The starting design was a 116-residue nanobody (VHH) modelled against a helical surface of PatD, the heterocyst frequency control protein from Oscillatoriales.

Target sequence: MLTKEFHKAIAQFRQSLEKLQKTMVSDQSDVNQMTEAFGEVQTVFESRIMQLCDSDSQLQLQSYITETHKQMRLLGLDLRFLKASRHSATTRERLASMRDRISILIGYSTVVLDKTID

Starting binder sequence: QLQLVESGGGLVQAGGSLRLSCTASGSTYVMGWFRQGPGKEREFVAVIFISSGSTYYVDSVKGRFTISRDNAKNTLYLQMNSLKSEDTAVYYCAAKKDVSFDWGYWGKGTRVTVSS

Modelled complex:
Amino acid sequence: MLTKEFHKAIAQFRQSLEKLQKTMVSDQSDVNQMTEAFGEVQTVFESRIMQLCDSDSQLQLQSYITETHKQMRLLGLDLRFLKASRHSATTRERLASMRDRISILIGYSTVVLDKTID
Amino acid sequence: QLQLVESGGGLVQAGGSLRLSCTASGSTYVMGWFRQGPGKEREFVAVIFISSGSTYYVDSVKGRFTISRDNAKNTLYLQMNSLKSEDTAVYYCAAKKDVSFDWGYWGKGTRVTVSS
């Protein structure tokens, strides 16, 4: 069961992930736009989710934060490798991996948001 | 080597205002303010994204503090209004140059003291 405060924070986080997802729709994705959108995702996670839920989290929420944190770090690495990529095939594969990871993150958030407030 | 230099701290009465500045010596991807109060851990205050201008604030300062940036001067600002004794802290400017999870660049800090 989520507090209203956590529900709002997770919804905001999912919204930022959806914005990031939108920057990756075409093969001609703008890396600068992706980088900015990812930074927004990081900031919302750090300022809303990590700040509101520390060592006293419910088990489900604690698992959500732990797995989300892991995927966020991997996504950050993906983006750094994408920015360094010089080959179109490697770029395409990296973008596909990143899209999958963003979908996973949106899924985590969606499952948790489906829980009843109160 | 990215360097960040803060200024604008000082002593102010509760209810008063201060404006902090932070000048960056190079390009940044995101900049922000953190603060550390007496006996407390450093905490996030506000952040601004350079390209979009998007901002985020910790709840305790929303409506009172405004983060902004002059891109031409490479200068970050924090306008602090309706100051409370709880806002007393050393304020740090911070920056990221890339999508790293870590804030890699920090200023030396500027002290803000809010007296009752």

Residues are numbered sequentially along each chain, not by an antibody scheme. All structures and effects were computed by a predictive model, and none was confirmed by experiment.

Binder Tyr29, Phe44, Val47, Phe49, Ser52 and Tyr56 lay along the target stretch from Thr35 to Ser47. In the binder's third hypervariable loop, Val99 rested against target Thr35, Phe38, Leu79 and Arg80, and Phe101 against target Phe45, His69, Met72 and Arg73. Salt bridges joined binder Asp59 to target Arg48 and binder Lys96 to target Glu46. Each variant was built from and compared with the template, meaning the best design up to that point.

## Variant 1

Glycine in place of Asp98, with proline in place of Ser100, was predicted to weaken binding. Asp98 had grazed target Arg80, and the Ser100 backbone had hydrogen-bonded to target Gln42. The variant could not be placed reliably. Glycine loosens a backbone and proline restricts it, so the pair may have reshaped the loop.

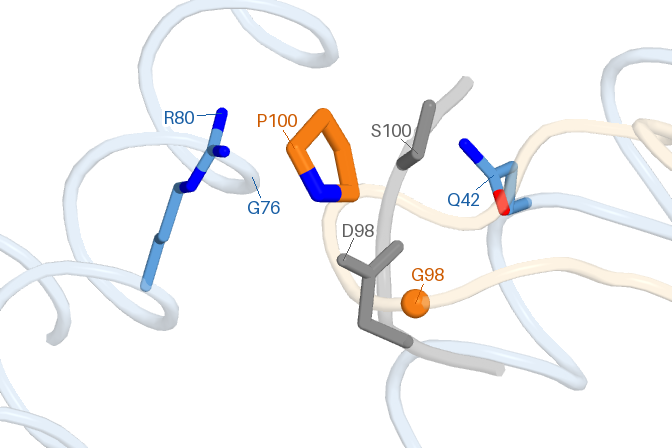
Glycine in place of Asp98 and proline in place of Ser100 (old side chains gray, new orange), with target Gln42, Gly76 and Arg80 in blue. In every panel, a dashed line is a polar contact in that particular model; only those that persist from model to model count as bonds in the text.

## Variant 2

Tyrosine in place of Phe49 and glutamate in place of Asp98 together weakened predicted binding. Phe49 had lain against target Glu36, Gly39, Glu40 and Thr43, where an added hydroxyl might fit poorly. Without a dependable model of the complex, that idea remained untested, and the longer acid near target Arg80 could equally have been responsible.

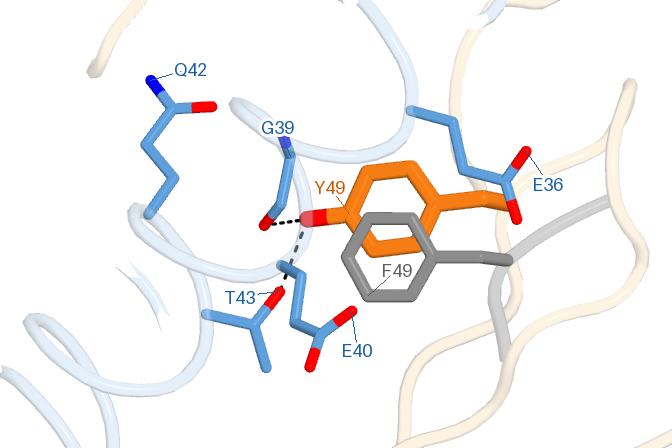
Tyrosine in place of Phe49, with target Glu36, Gly39, Glu40 and Thr43.

## Variant 3

With tryptophan in place of Phe101, binding was predicted to weaken. The phenyl ring had sat among target Phe45, His69, Met72 and Arg73. The position of the larger indole was uncertain, so the contacts did not explain the loss on this template.

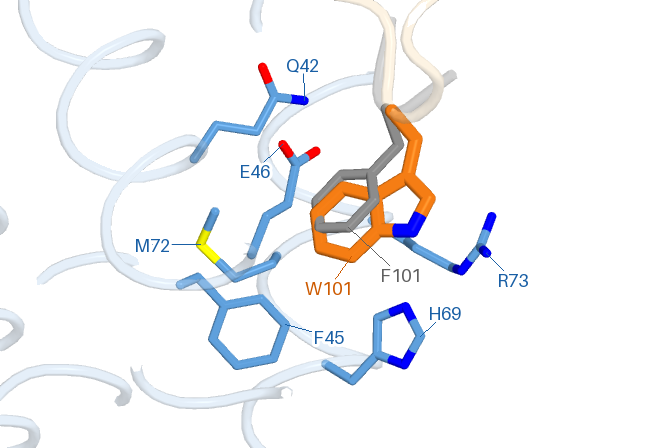
Tryptophan in place of Phe101, with target Phe45, His69, Met72 and Arg73.

## Variant 4

Serine in place of Val30, glycine in place of Asp98 and proline in place of Ser100 were jointly predicted to weaken binding. Val30 had made no lasting target contact, and no trustworthy arrangement emerged for the variant. Adding the serine thus failed to rescue the loop mutations of variant 1.

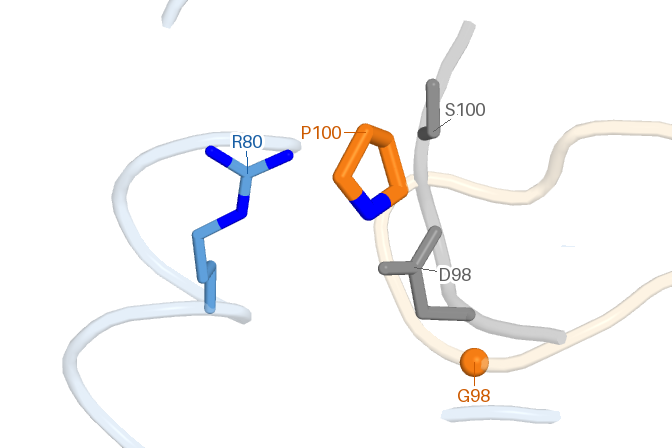
Glycine in place of Asp98 and proline in place of Ser100, with target Arg80.

## Variant 5

Phenylalanine in place of Val99 was predicted to weaken binding. Valine had occupied a partly hydrophobic patch formed by target Thr35, Phe38, Leu79 and Arg80. The mutated binder had no well-defined placement, leaving the cause unresolved.

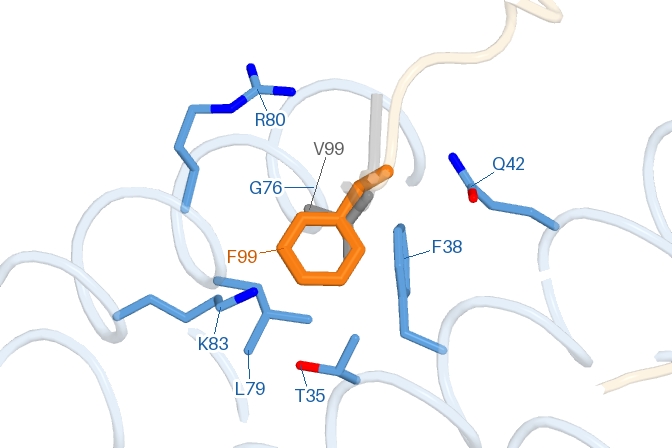
Phenylalanine in place of Val99, with target Thr35, Phe38, Leu79 and Arg80.

## Variant 6

Predicted binding weakened with aspartate in place of Ser51 and arginine in place of Ser54. The serines had brushed target Glu36 and Glu40, respectively. Repulsion between the aspartate and Glu36 might have outweighed any attraction between the arginine and Glu40, but the new geometry was too uncertain to tell.

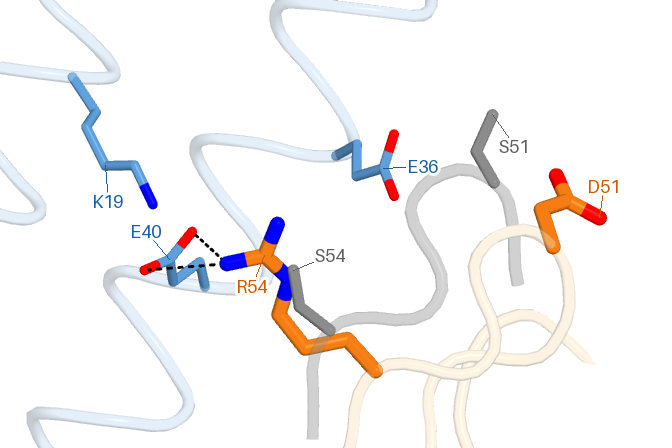
Aspartate in place of Ser51 and arginine in place of Ser54, with target Lys19, Glu36 and Glu40.

## Variant 7

Phenylalanine in place of Tyr29, combined with tryptophan in place of Phe101, was predicted to strengthen binding, and this variant became the template. Tyr29 had hydrogen-bonded to the backbone of target Thr35 and Gly39, whereas Phe29 lay against both residues and target Glu36. Trp101 kept target Phe45, Met72 and Arg73, left His69, and reached Gln42 and Glu46. Binder Val99 lost contact with target Arg80.

Only Phe29 distinguished this design from variant 3, so removing the hydroxyl helped when Trp101 was present, perhaps by letting the binder settle differently. Phe29 was not tried alone.

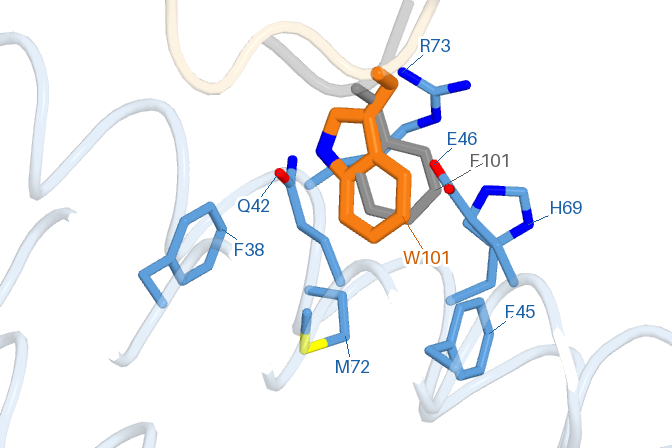
Tryptophan in place of Phe101, with target Gln42, Phe45, Glu46, Met72 and Arg73.

## Variant 8

Lysine in place of Ser52, arginine in place of Tyr56 and tyrosine in place of Trp101 were predicted to weaken binding greatly. Ser52 had hydrogen-bonded to target Glu36 and Tyr56 to target Glu40, while Trp101 had covered the patch around target Phase45. No reliable complex was obtained. Positive charges near these glutamates apparently could not compensate for what was removed.

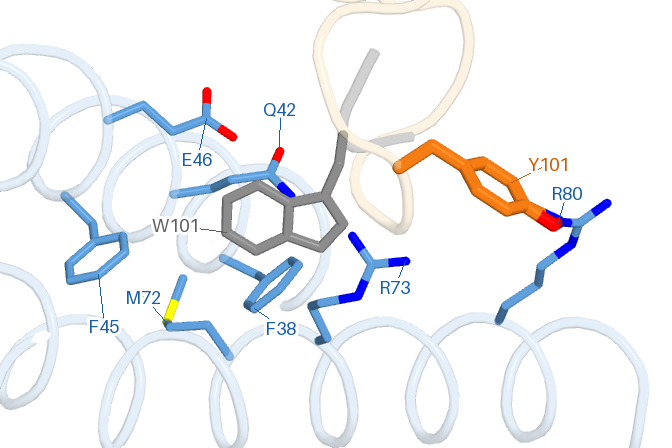
Tyrosine in place of Trp101, with target Gln42, Phase45, Glu46, Met72 and Arg73.

## Variant 9

Much weaker binding was predicted for isoleucine in place of Ser52 with tyrosine in place of Trp103. An isoleucine side chain cannot reproduce serine's hydrogen bond to target Glu36, whereas Trp103 had only skimmed target Glu46. Position 52 was therefore the likelier cause, although it was not isolated and the variant's placement was unclear.

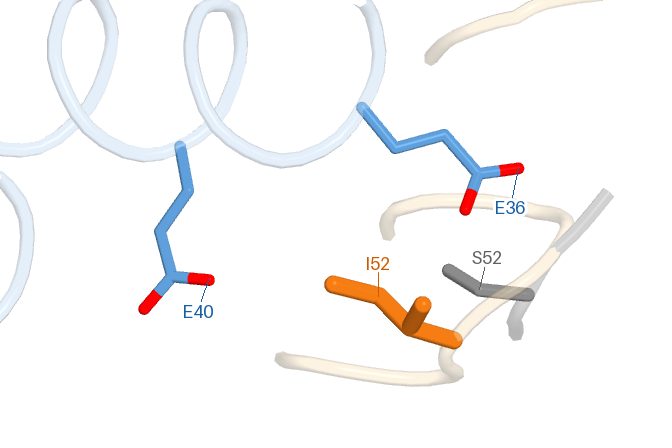
Isoleucine in place of Ser52, with target Glu36 and Glu40.

## Variant 10

Phenylalanine in place of Ser52 and asparagine in place of Tyr56 sharply weakened predicted binding. The mutations removed a small hydrogen-bonding partner of target Glu36 and a ring that had spanned target Glu40, Thr43 and Val44. Asparagine was probably too short to substitute for that ring, but the new contacts could not be established.

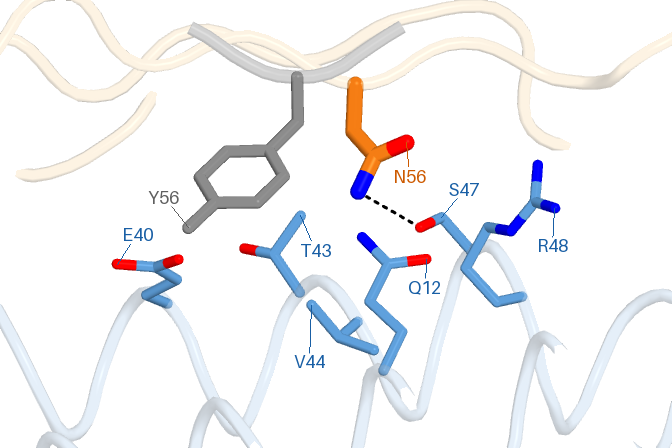
Asparagine in place of Tyr56, with target Glu40, Thr43 and Val44.

## Variant 11

Phenylalanine in place of Val99 was predicted to strengthen binding, and it was carried forward. The ring retained valine's contacts with target Thr35, Phe38 and Leu79 and extended to Gly76, Arg80 and Lys83, while the residue's backbone hydrogen-bonded to target Gln42. Binder Asp98 gained a salt bridge with target Arg80, and binder Val47 eased away from target Thr43.

The same mutation had been unfavorable in variant 5. Fuller coverage of this patch therefore seemed to depend on Phe29, Trp101 or both.

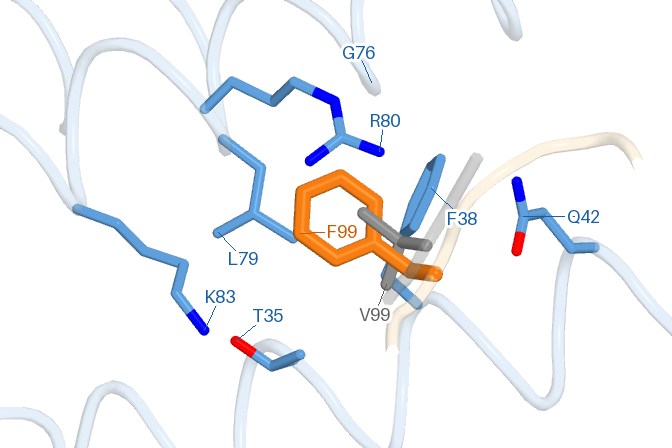
Phenylalanine in place of Val99, with target Phe38, Gly76, Leu79, Arg80 and Lys83.

## Variant 12

Serine in place of Val47, with histidine in place of Ser52, was predicted to weaken binding severely. Position 47 stayed in marginal contact with target Thr43. His52 leaned against target Glu40 and lacked serine's hydrogen bonds to target Glu36, and binder Ser54 lost its hydrogen bond to Glu40. The bulkier ring may have disrupted this polar network.

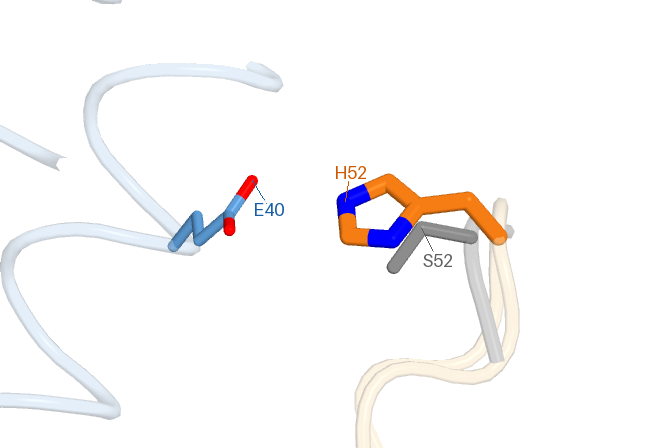
Histidine in place of Ser52, with target Glu40 and the old binder superimposed on the new pose.

## Variant 13

With methionine in place of Ser52 and leucine in place of Trp101, predicted binding was far weaker. Methionine lacks a hydroxyl to offer target Glu36, and leucine presents less surface than tryptophan to target Phase45, Met72 and Arg73. Either deficit could have mattered, and the model settled on no credible arrangement.

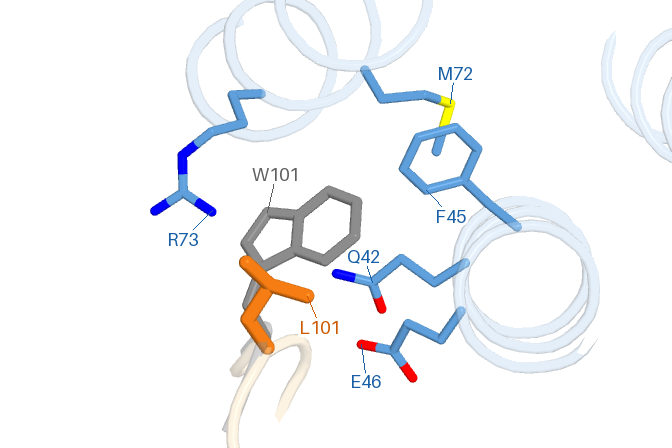
Leucine in place of Trp101, superimposed on the earlier design's pose, with target Phase45, Met72 and Arg73.

## Variant 14

Tryptophan in place of Ser100 was predicted to weaken binding greatly. Serine had made glancing contact with target Gln42 and Arg80. The indole rested on target Leu77 and Arg80, but binder Phe29 lost contact with target Gly39, suggesting that the added bulk disturbed the fit elsewhere.

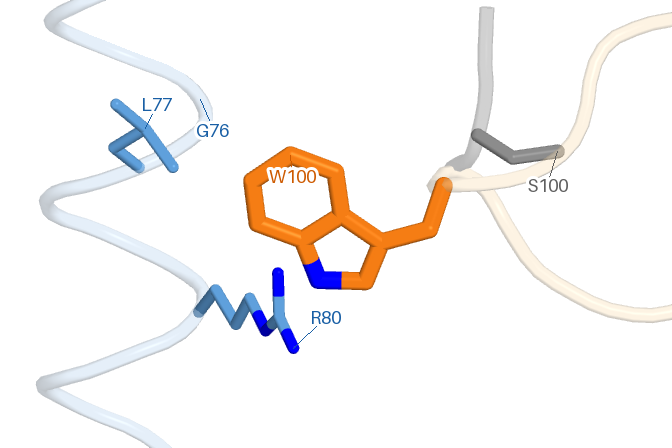
Tryptophan in place of Ser100, with target Gly76, Leu77 and Arg80.

## Variant 15

Valine in place of Phe49, glycine in place of Ser51 and asparagine in place of Ser54 strengthened predicted binding, and all three entered the template. Val49 met target Thr43, whereas phenylalanine had covered Glu36, Gly39 and Glu40. Gly51 gave up a backbone hydrogen bond to target Glu36. Asn54 preserved the hydrogen bond to target Glu40 and also nestled against that residue.

Binder Ser52 switched its hydrogen bond from Glu36 to Glu40, and binder Val47 regained target Thr43. Binder Asp59 lost its salt bridge with target Arg48 and approached the like-charged target Glu5. Removing the ring may have let polar groups converge on Glu40, although no single mutation could be credited.

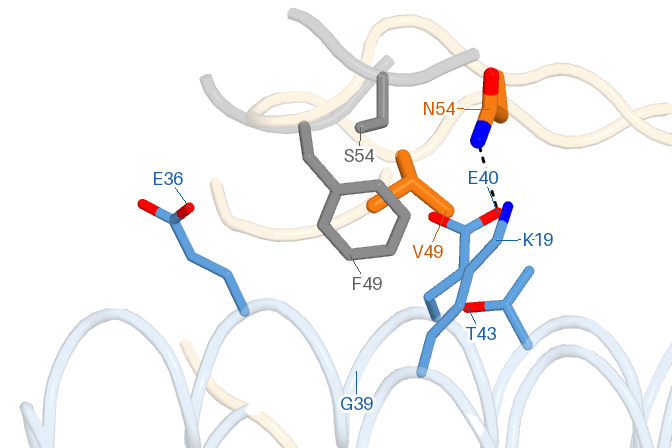
Valine in place of Phe49 and asparagine in place of Ser54, with target Glu36, Gly39, Glu40 and Thr43.

## Variant 16

A large loss of binding was predicted for leucine in place of Val47. Valine had sat against target Thr43, and the variant could not be positioned with confidence. Leucine is longer and branches differently, so it may have crowded a close contact.

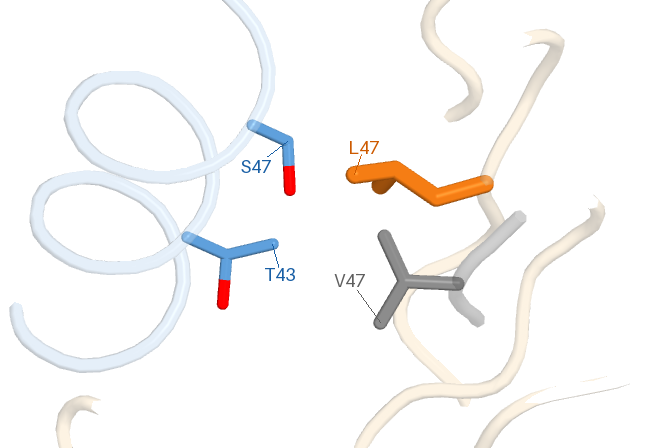
Leucine in place of Val47, with target Thr43 and Ser47.

## Variant 17

Glutamate in place of both Phe99 and Ser100 was predicted to weaken binding markedly. Glu99 formed a salt bridge with target Lys83, and Glu100 with target Arg80. However, position 99 lost target Thr35 and Gly76, the backbone hydrogen bonds to target Gln42 disappeared, and binder Asp98 lost its bridge to Arg80. The new charge pairs, even with gains such as a hydrogen bond from binder Lys96 to Gln42, seemed a poor exchange for aromatic packing and backbone bonding.

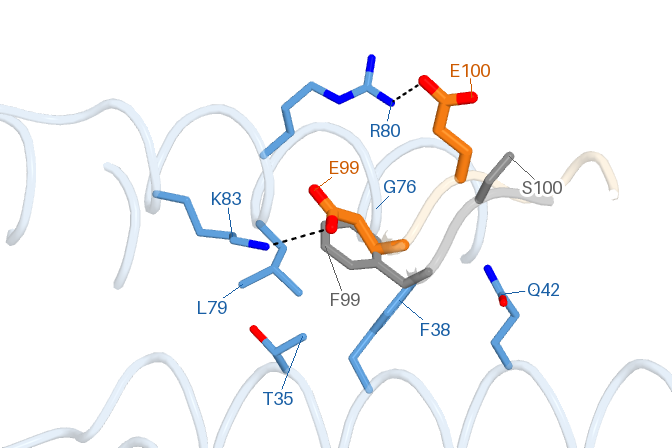
Glutamate in place of Phe99 and Ser100, with target Phe38, Gln42, Leu79, Arg80 and Lys83.

## Variant 18

Arginine in place of Asp98 left predicted binding much weaker. The mutation removed the salt bridge with target Arg80 and introduced a like charge. Repulsion was a plausible cause, although the variant's own contacts were undetermined.

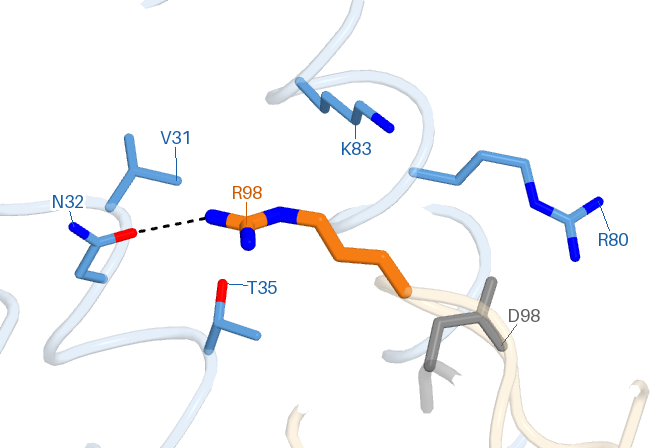
Arginine in place of Asp98, with target Thr35, Arg80 and Lys83.

## The resulting design and its interface

Variant 15 was the best design overall and was predicted to bind far more strongly than the start, from which it differed by Phe29, Val49, Gly51, Asn54, Phe99 and Trp101.

Final binder sequence: QLQLVESGGGLVQAGGSLRLSCTASGSTFVMGWFRQGPGKEREFVAVIVIGSGNTYYVDSVKGRFTISRDNAKNTLYLQMNSLKSEDTAVYYCAAKKDFSWDWGYWGKGTRVTVSS

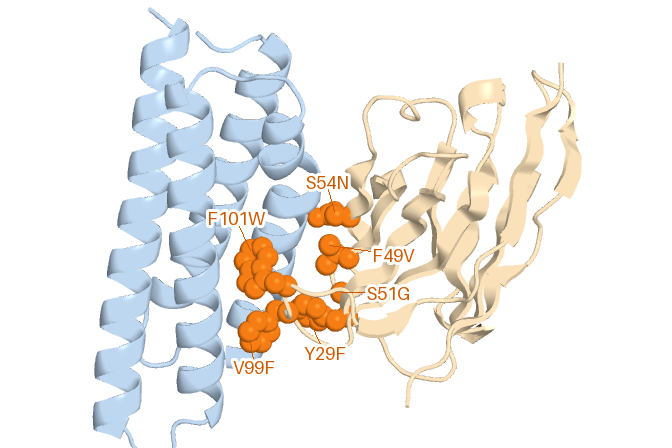
The whole final complex, with the target in pale blue, the binder in pale orange and side chains differing from the start as orange spheres.

The predictions favored a set of aromatic binder residues: Phe29 against target Thr35 and Gly39, Phe99 in the patch around target Phe38 and Leu79, and Trp101 over target Phase45, Met72 and Arg73. These worked in combination, since neither Phe99 nor Trp101 helped the starting design alone. Around target Glu40, the favored arrangement was hydrogen bonding from neutral binder Ser52, Asn54 and Tyr56, with compact valines at binder positions 47 and 49 against target Thr43. Binder Lys96 and Asp98 complemented target Glu46 and Arg80, and the binder backbone at 99 and 100 engaged target Gln42.

The predictions disfavored leucine at binder position 47, arginine at 98, tryptophan at 100, paired glutamates at 99 and 100, and glycine at 98 with proline at 100. Every larger replacement for Ser52 also fared much worse, though always alongside other mutations, so a small polar side chain remained the best-supported choice there.